Engineer: The target is a bacterial metal-sensitive transcriptional repressor: MVAARKKIQNDPKIKEDLENRLKRIEGQIRGVSAMVTRDEYCDDILNQISSVQAALNGVSKLLFAHHLRTCVADKIRKNDESIFLELDSTLNKMVR

The starting minibinder is: SEEEEIEERIEKAKKEVKEYKRELKKLEKKPGGGKALREAQILARVIAFLLDENVGEEEDVDLIEQLLRVARKKIKKLLQ

Here is the predicted structure of the unmutated complex.
Amino acid sequence: MVAARKKIQNDPKIKEDLENRLKRIEGQIRGVSAMVTRDEYCDDILNQISSVQAALNGVSKLLFAHHLRTCVADKIRKNDESIFLELDSTLNKMVR
Amino acid sequence: SEEEEIEERIEKAKKEVKEYKRELKKLEKKPGGGKALREAQILARVIAFLLDENVGEEEDVDLIEQLLRVARKKIKKLLQ
Repeated sequence: MVAARKKIQNDPKIKEDLENRLKRIEGQIRGVSAMVTRDEYCDDILNQISSVQAALNGVSKLLFAHHLRTCVADKIRKNDESIFLELDSTLNKMVR
Repeated sequence: SEEEEIEERIEKAKKEVKEYKRELKKLEKKPGGGKALREAQILARVIAFLLDENVGEEEDVDLIEQLLRVARKKIKKLLQ
């Protein structure tokens, strides 16, 4: 049985926060690209890449918390065992 | 105040997660845990994640408390 997939649609605060974070990350990535073009020092470029990775990890954590609030509460109420397979898969994908 | 109540609920939840993790360690030494033990371990990771995200809103505390109720049921079934 194909499980229904969830959209982010029902929390405009979280959506706006994610969009703002992602827009900031886009600027950071363009900054990294410019550093490469200008032949900046490799360790300076690596530091900026590390900052981008941390920002993406923050986006992932926020989205996962939202997913838990919207999906987990419903499946726990229904005593649906499929929640544990989904949680295990999602936790393994997150950078910790 | 409402903020003080939320902080008290968070601290209580942290203590319950700590005890839940201790009970899981005892159960990991027993044979036959299987799927139920794995599910209890997954739940511990989820609750710890939510607490680590510096929960300040009542909605987050409500979810953590729901998960802890499930955790208590999981422990009881594993002890049977």

Analyst: The structures and binding effects are all computed rather than measured, so they may be mistaken.

Engineer: Take binder mutations F49L and D60N. F49, in helix 2, touches target K61, F64, A65, L68 and M94, while D60, in helix 3, forms a salt bridge with target R69. True or false: this variant would outperform the starting design.

Analyst: False, they are predicted to tie, so the start remains our baseline. L49 keeps only target F64 and M94, and N60 hydrogen-bonds to R69. Binder D52 and V55 replace E53 against target K61, which may offset the losses.

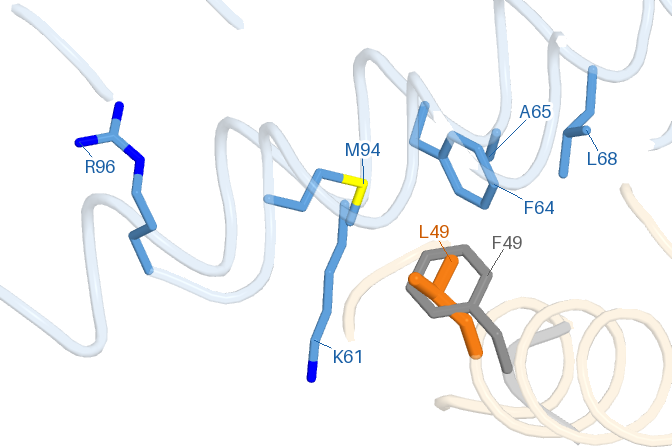
F49L, with the old side chain gray, the new one orange, and target residues including F64, L68 and M94 blue. In every panel, a dashed line is a polar contact in that particular model; the text goes by what most predictions agree on, which may be fewer bonds.

Engineer: Binder V70, in helix 3, rests against target I76. Does V70I bring about stronger binding than the baseline's?

Analyst: No, predicted binding is about the same, so V70 stays. The larger isoleucine also reaches target R77, and binder L43 meets I76, but these additions apparently count for little.

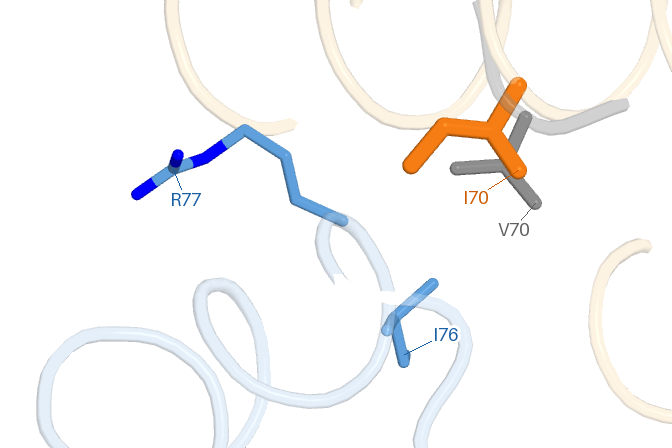
V70I beside target I76 and R77.

Engineer: Binder E8, in helix 1, has no steady target contact, and E39, in helix 2, touches target F84. I'm worried E8R with E39Q might wreck binding. Should I be?

Analyst: No, the pair is predicted to leave binding alone, and neither is kept. R8 finds no steady partner either, and Q39 still touches target F84, a contact that probably needs no charge.

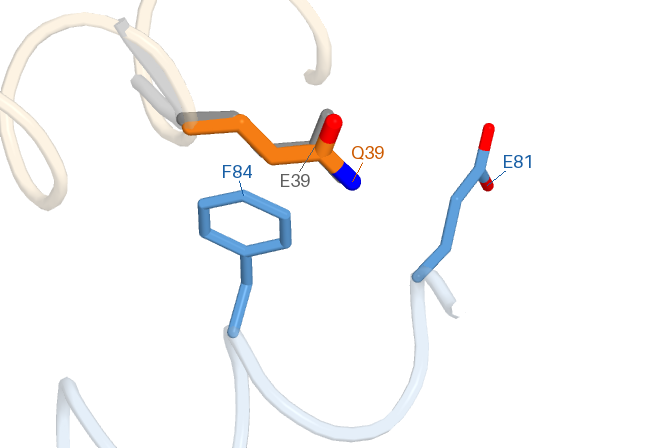
E39Q with target E81 and F84.

Engineer: Binder R38, in helix 2, has no lasting contact with the target. Should I expect R38F to leave binding intact, or change it?

Analyst: Expect a change for the better, and R38F joins the baseline. The ring lies against target L85 and D88, and binder L43 now meets target F84. Phenylalanine likely covers nonpolar surface that the flexible, charged arginine leaves unused.

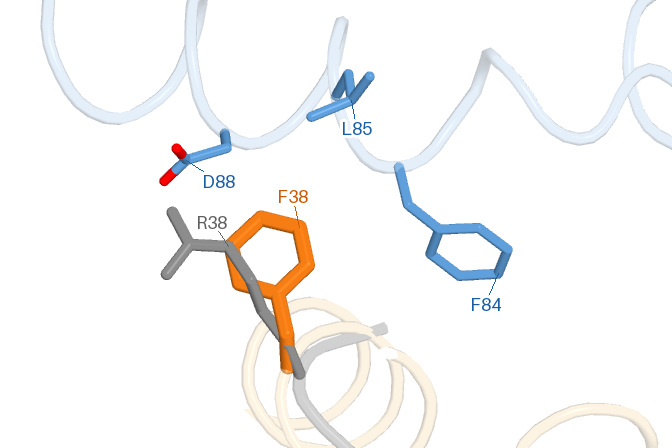
R38F with target F84, L85 and D88.

Engineer: Binder L67, in helix 3, only grazes target V72 and I76. Evaluate L67Y: better binder, worse binder, or equivalent?

Analyst: A better binder by prediction, so it is carried forward too. Tyrosine settles against target L68, V72 and I76 and hydrogen-bonds to the L68 backbone. Binder E59 gains a backbone hydrogen bond to target R69, though binder E53 loses a salt bridge with target K61. The ring plausibly fills space that leucine cannot, while its hydroxyl finds a polar partner.

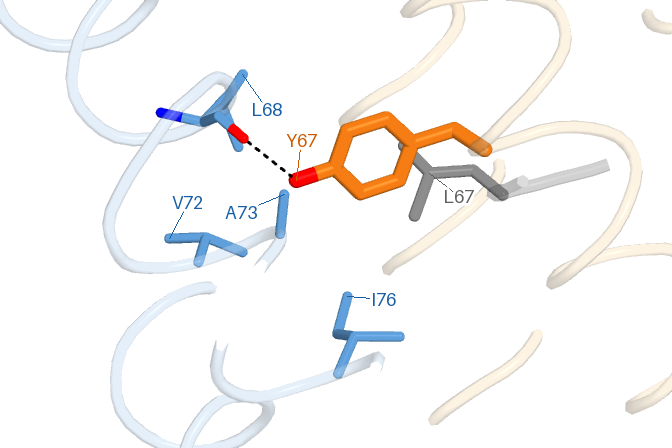
L67Y among target L68, V72, A73 and I76.

Engineer: Binder L63, in helix 3, leans on target R69. True or false: L63R would outperform the baseline.

Analyst: False, it is predicted to underperform, and L63 stays. Arginine hydrogen-bonds to the target's R69 backbone and touches A73, but binder Y67 shifts toward A73, giving up its packing with target L68 and V72. Binder E59 loses its hydrogen bond too. That disruption, perhaps with repulsion between the arginines, seems to outweigh the gains.

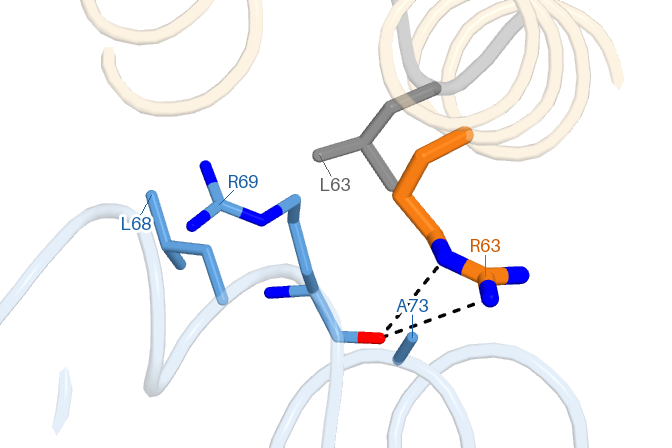
L63R near target L68, R69 and A73.

Engineer: Binder V46, in helix 2, sits against target L68 and L87. Does V46P bring about stronger binding?

Analyst: No, predicted binding weakens greatly, and the variant is dropped. No reliable bound arrangement emerges, so there are no contacts to interpret. Proline lacks the backbone NH that helical hydrogen bonding needs, and it probably distorts helix 2.

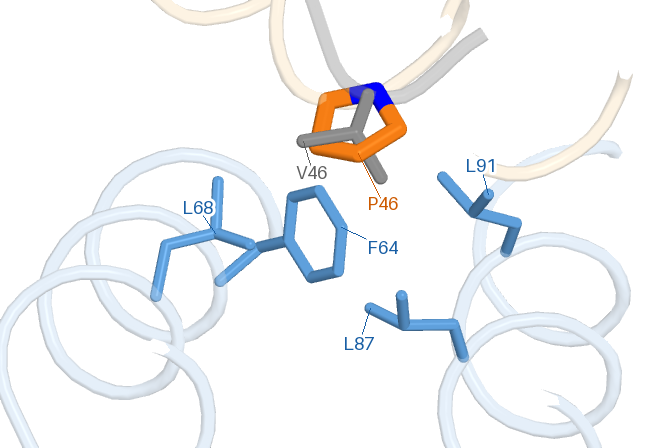
V46P with target F64, L68, L87 and L91.

Engineer: Binder I42, in helix 2, contacts target F84, L87 and D88. Should I worry that I42V might wreck binding?

Analyst: No, modelled binding hardly moves, and the baseline keeps I42. Valine loses target D88 but retains F84 and L87, suggesting that the hydrophobic partners matter more here.

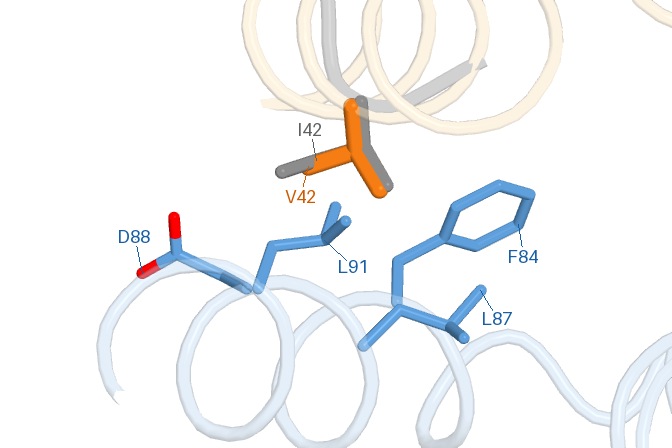
I42V beside target F84, L87 and D88.

Engineer: Back to binder V46, against target L68 and L87. Should I expect V46L to leave binding intact, or change it?

Analyst: Expect a large change for the worse, so V46 stays. Leucine adds target F64 and L91 to its partners, while binder K74 loses target F84. The contacts alone don't explain so steep a fall. Possibly the site is too tight for the longer side chain.

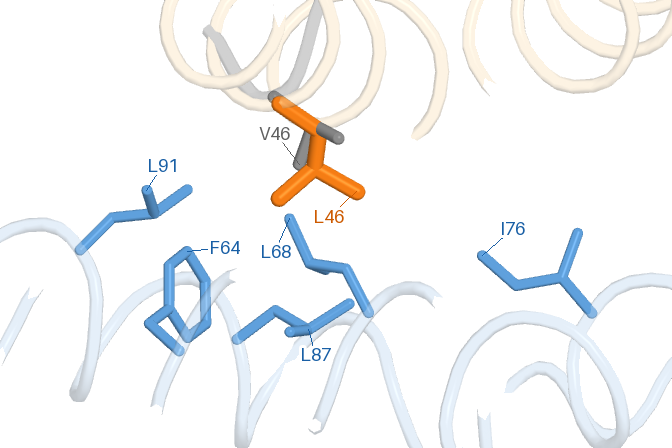
V46L among target F64, L68, L87 and L91.

Engineer: Binder F38 now covers target F84, L85 and D88. Evaluate F38G: better, worse, or equivalent?

Analyst: A worse binder in the prediction, so F38 remains. Glycine makes no steady contact, and binder K35 stops resting on target E81. This supports a role for the ring, although glycine may also loosen the helix.

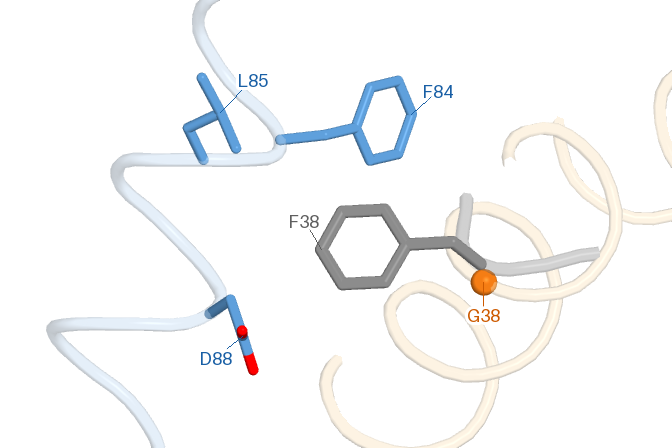
F38G with target F84, L85 and D88.

Engineer: Binder K74, in helix 3, forms a salt bridge with target E81 and touches F84. True or false: K74R would outperform the baseline.

Analyst: False, the prediction is a tie, and K74 stays. Arginine loses the bridge and only brushes target F84, so those contacts may contribute little.

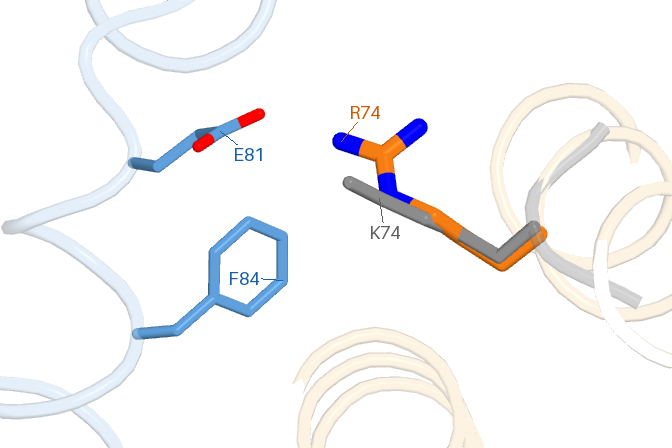
K74R near target E81 and F84.

Engineer: Binder F49 spans target K61, F64, A65 and L68. Does F49V bring about stronger binding?

Analyst: No, computed binding weakens, and F49 is retained. Valine reaches only target F64 and L68, and binder Y67 loses its packing against L68. A short, branched side chain probably cannot cover this broad patch, despite new contacts elsewhere.

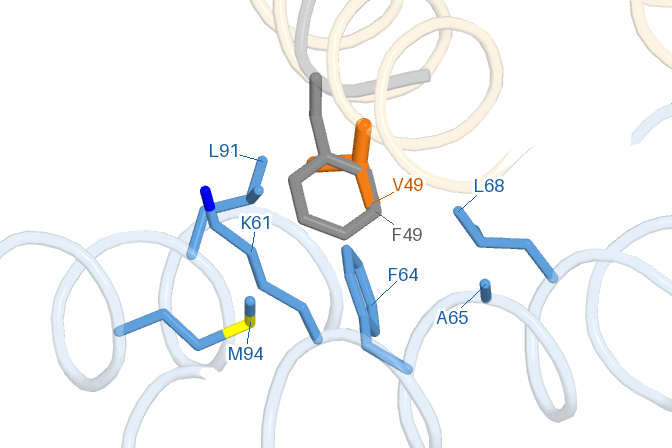
F49V with target K61, F64, A65 and L68.

Engineer: In helix 3, binder E59 touches target R69 and makes a backbone hydrogen bond to it. Binder Y67 lies against target L68, V72 and I76, bonding to the L68 backbone. I'm worried E59Q with Y67V might wreck binding. Should I be?

Analyst: Yes, binding is predicted to worsen, and both are discarded. Q59 scarcely reaches target R69, and V67 just skims target I76. Losing the tyrosine is the likely cause, given its earlier benefit, but this variant doesn't separate the mutations.

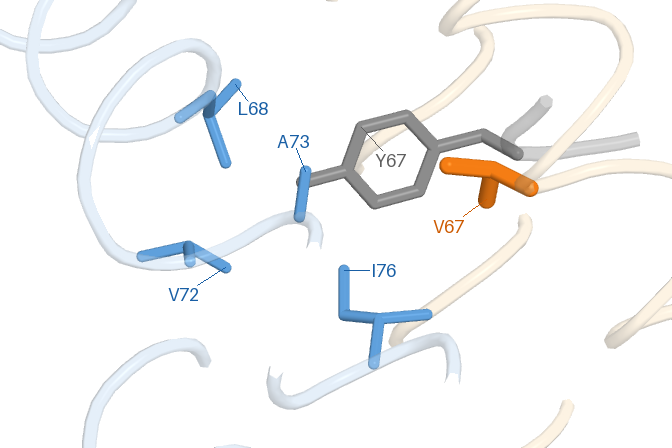
Y67V among target L68, V72, A73 and I76.

Engineer: E59K reverses the charge of that same binder glutamate beside target R69. Should I expect it to leave binding intact, or change it?

Analyst: Expect it to stay intact, with the baseline unchanged. Lysine keeps both the contact and the backbone hydrogen bond with target R69, and binder E53 regains its salt bridge with target K61. Charge at binder position 59 seems to matter little.

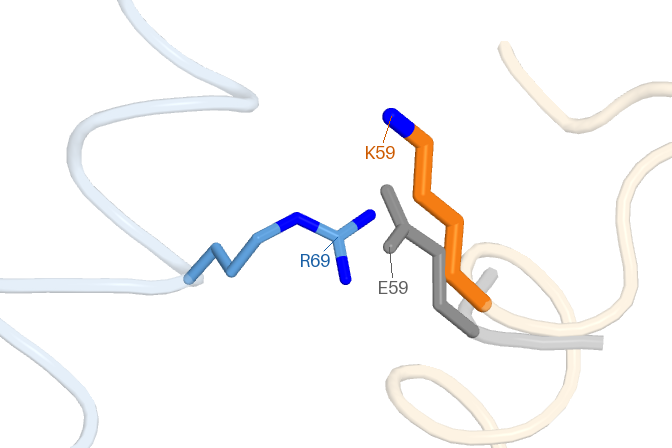
E59K beside target R69.

Engineer: Consider F49L alone, replacing the binder ring that meets target K61, F64, A65 and L68. Better binder, worse binder, or equivalent?

Analyst: Predicted to be worse, so F49 stays. Leucine touches only target F64 and M94. Binder D52 gains a salt bridge with target K61, but binder V46 loses target L87 and binder E59 loses its hydrogen bond. Reduced coverage may be the cost. The earlier tie involves D60N and a different baseline, so that cost appears to depend on context.

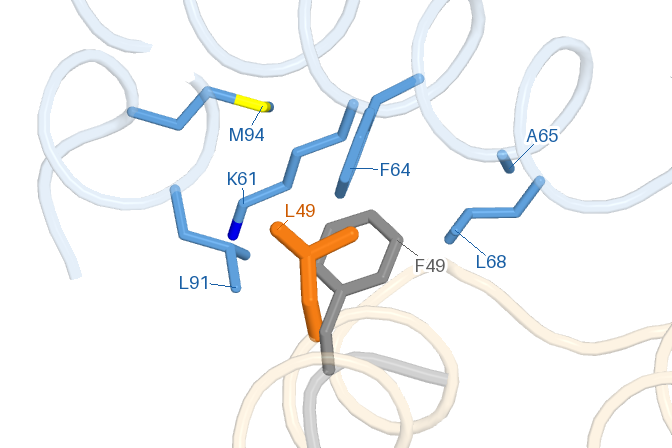
F49L with target K61, F64, A65, L68 and M94.

Engineer: Binder R45, in helix 2, forms a salt bridge with target D88, touches L91, hydrogen-bonds to N92 and sits near the like-charged R96. Binder D60 pairs with target R69. True or false: R45E with D60A would outperform the baseline.

Analyst: False, it is expected to underperform, and neither is kept. E45 retains only target L91, A60 has no steady partner, and binder E59 loses its hydrogen bond. The missing polar links probably explain the decline, though neither mutation can be singled out.

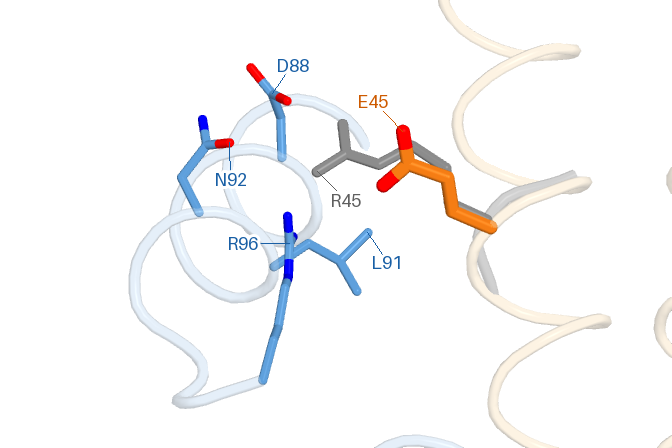
R45E near target D88, L91, N92 and R96.

Engineer: Binder E53, in a loop, touches target K61, and binder Q66, in helix 3, lightly brushes target A73. Does E53Q with Q66F bring about stronger binding?

Analyst: Yes, stronger binding is predicted, and both enter the baseline. Q53 still touches target K61, while F66 lies across target A73, I76 and R77. Binder Y67 adds a hydrogen bond to the A73 backbone. The new ring is a plausible contributor, but its effect isn't separated from that of E53Q.

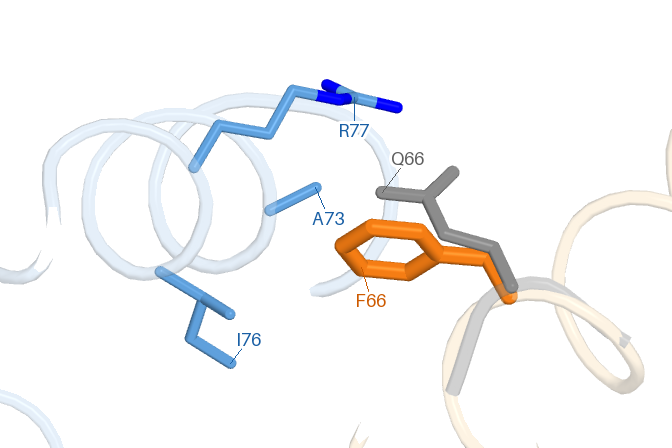
Q66F with target A73, I76 and R77.

Engineer: Which design is best overall?

Analyst: The one carrying R38F, E53Q, Q66F and L67Y. It is predicted to bind far better than the start, with a confidently modelled interface: SEEEEIEERIEKAKKEVKEYKRELKKLEKKPGGGKALFEAQILARVIAFLLDQNVGEEEDVDLIEFYLRVARKKIKKLLQ

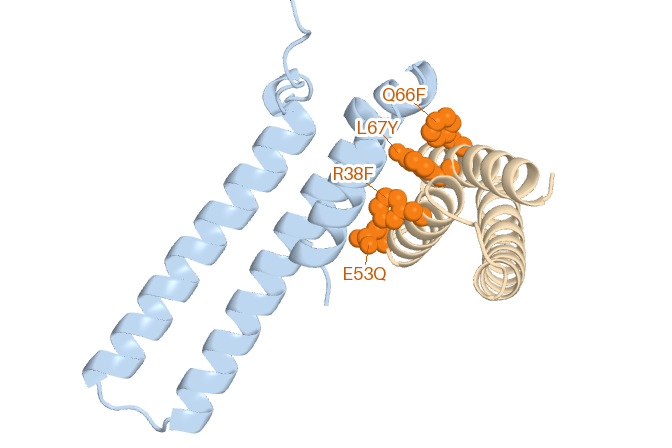
The whole final complex, with the target pale blue, the binder pale orange and the side chains that differ from the start as orange spheres.

Engineer: What does this target want from a binder?

Analyst: The predictions favor hydrophobic coverage of its helices by binder helices 2 and 3. Aromatic side chains feature strongly: phenylalanine at 38 over target F84 and L85, phenylalanine at 49 over target F64 and L68, and tyrosine at 67 for both packing and hydrogen bonds to the target backbone. Phenylalanine at 66 is favored together with glutamine at 53.

Elsewhere on the binder, they favor a compact valine at 46, isoleucine or valine at 42, leucine at 63, and keeping R45 and D60 opposite target D88 and R69, though those two are supported only jointly. Positions 39, 59, 70 and 74 tolerate the substitutions tried. The predictions argue against arginine at 63, against shrinking the rings at 38, 49 or 67, and above all against proline or leucine at 46.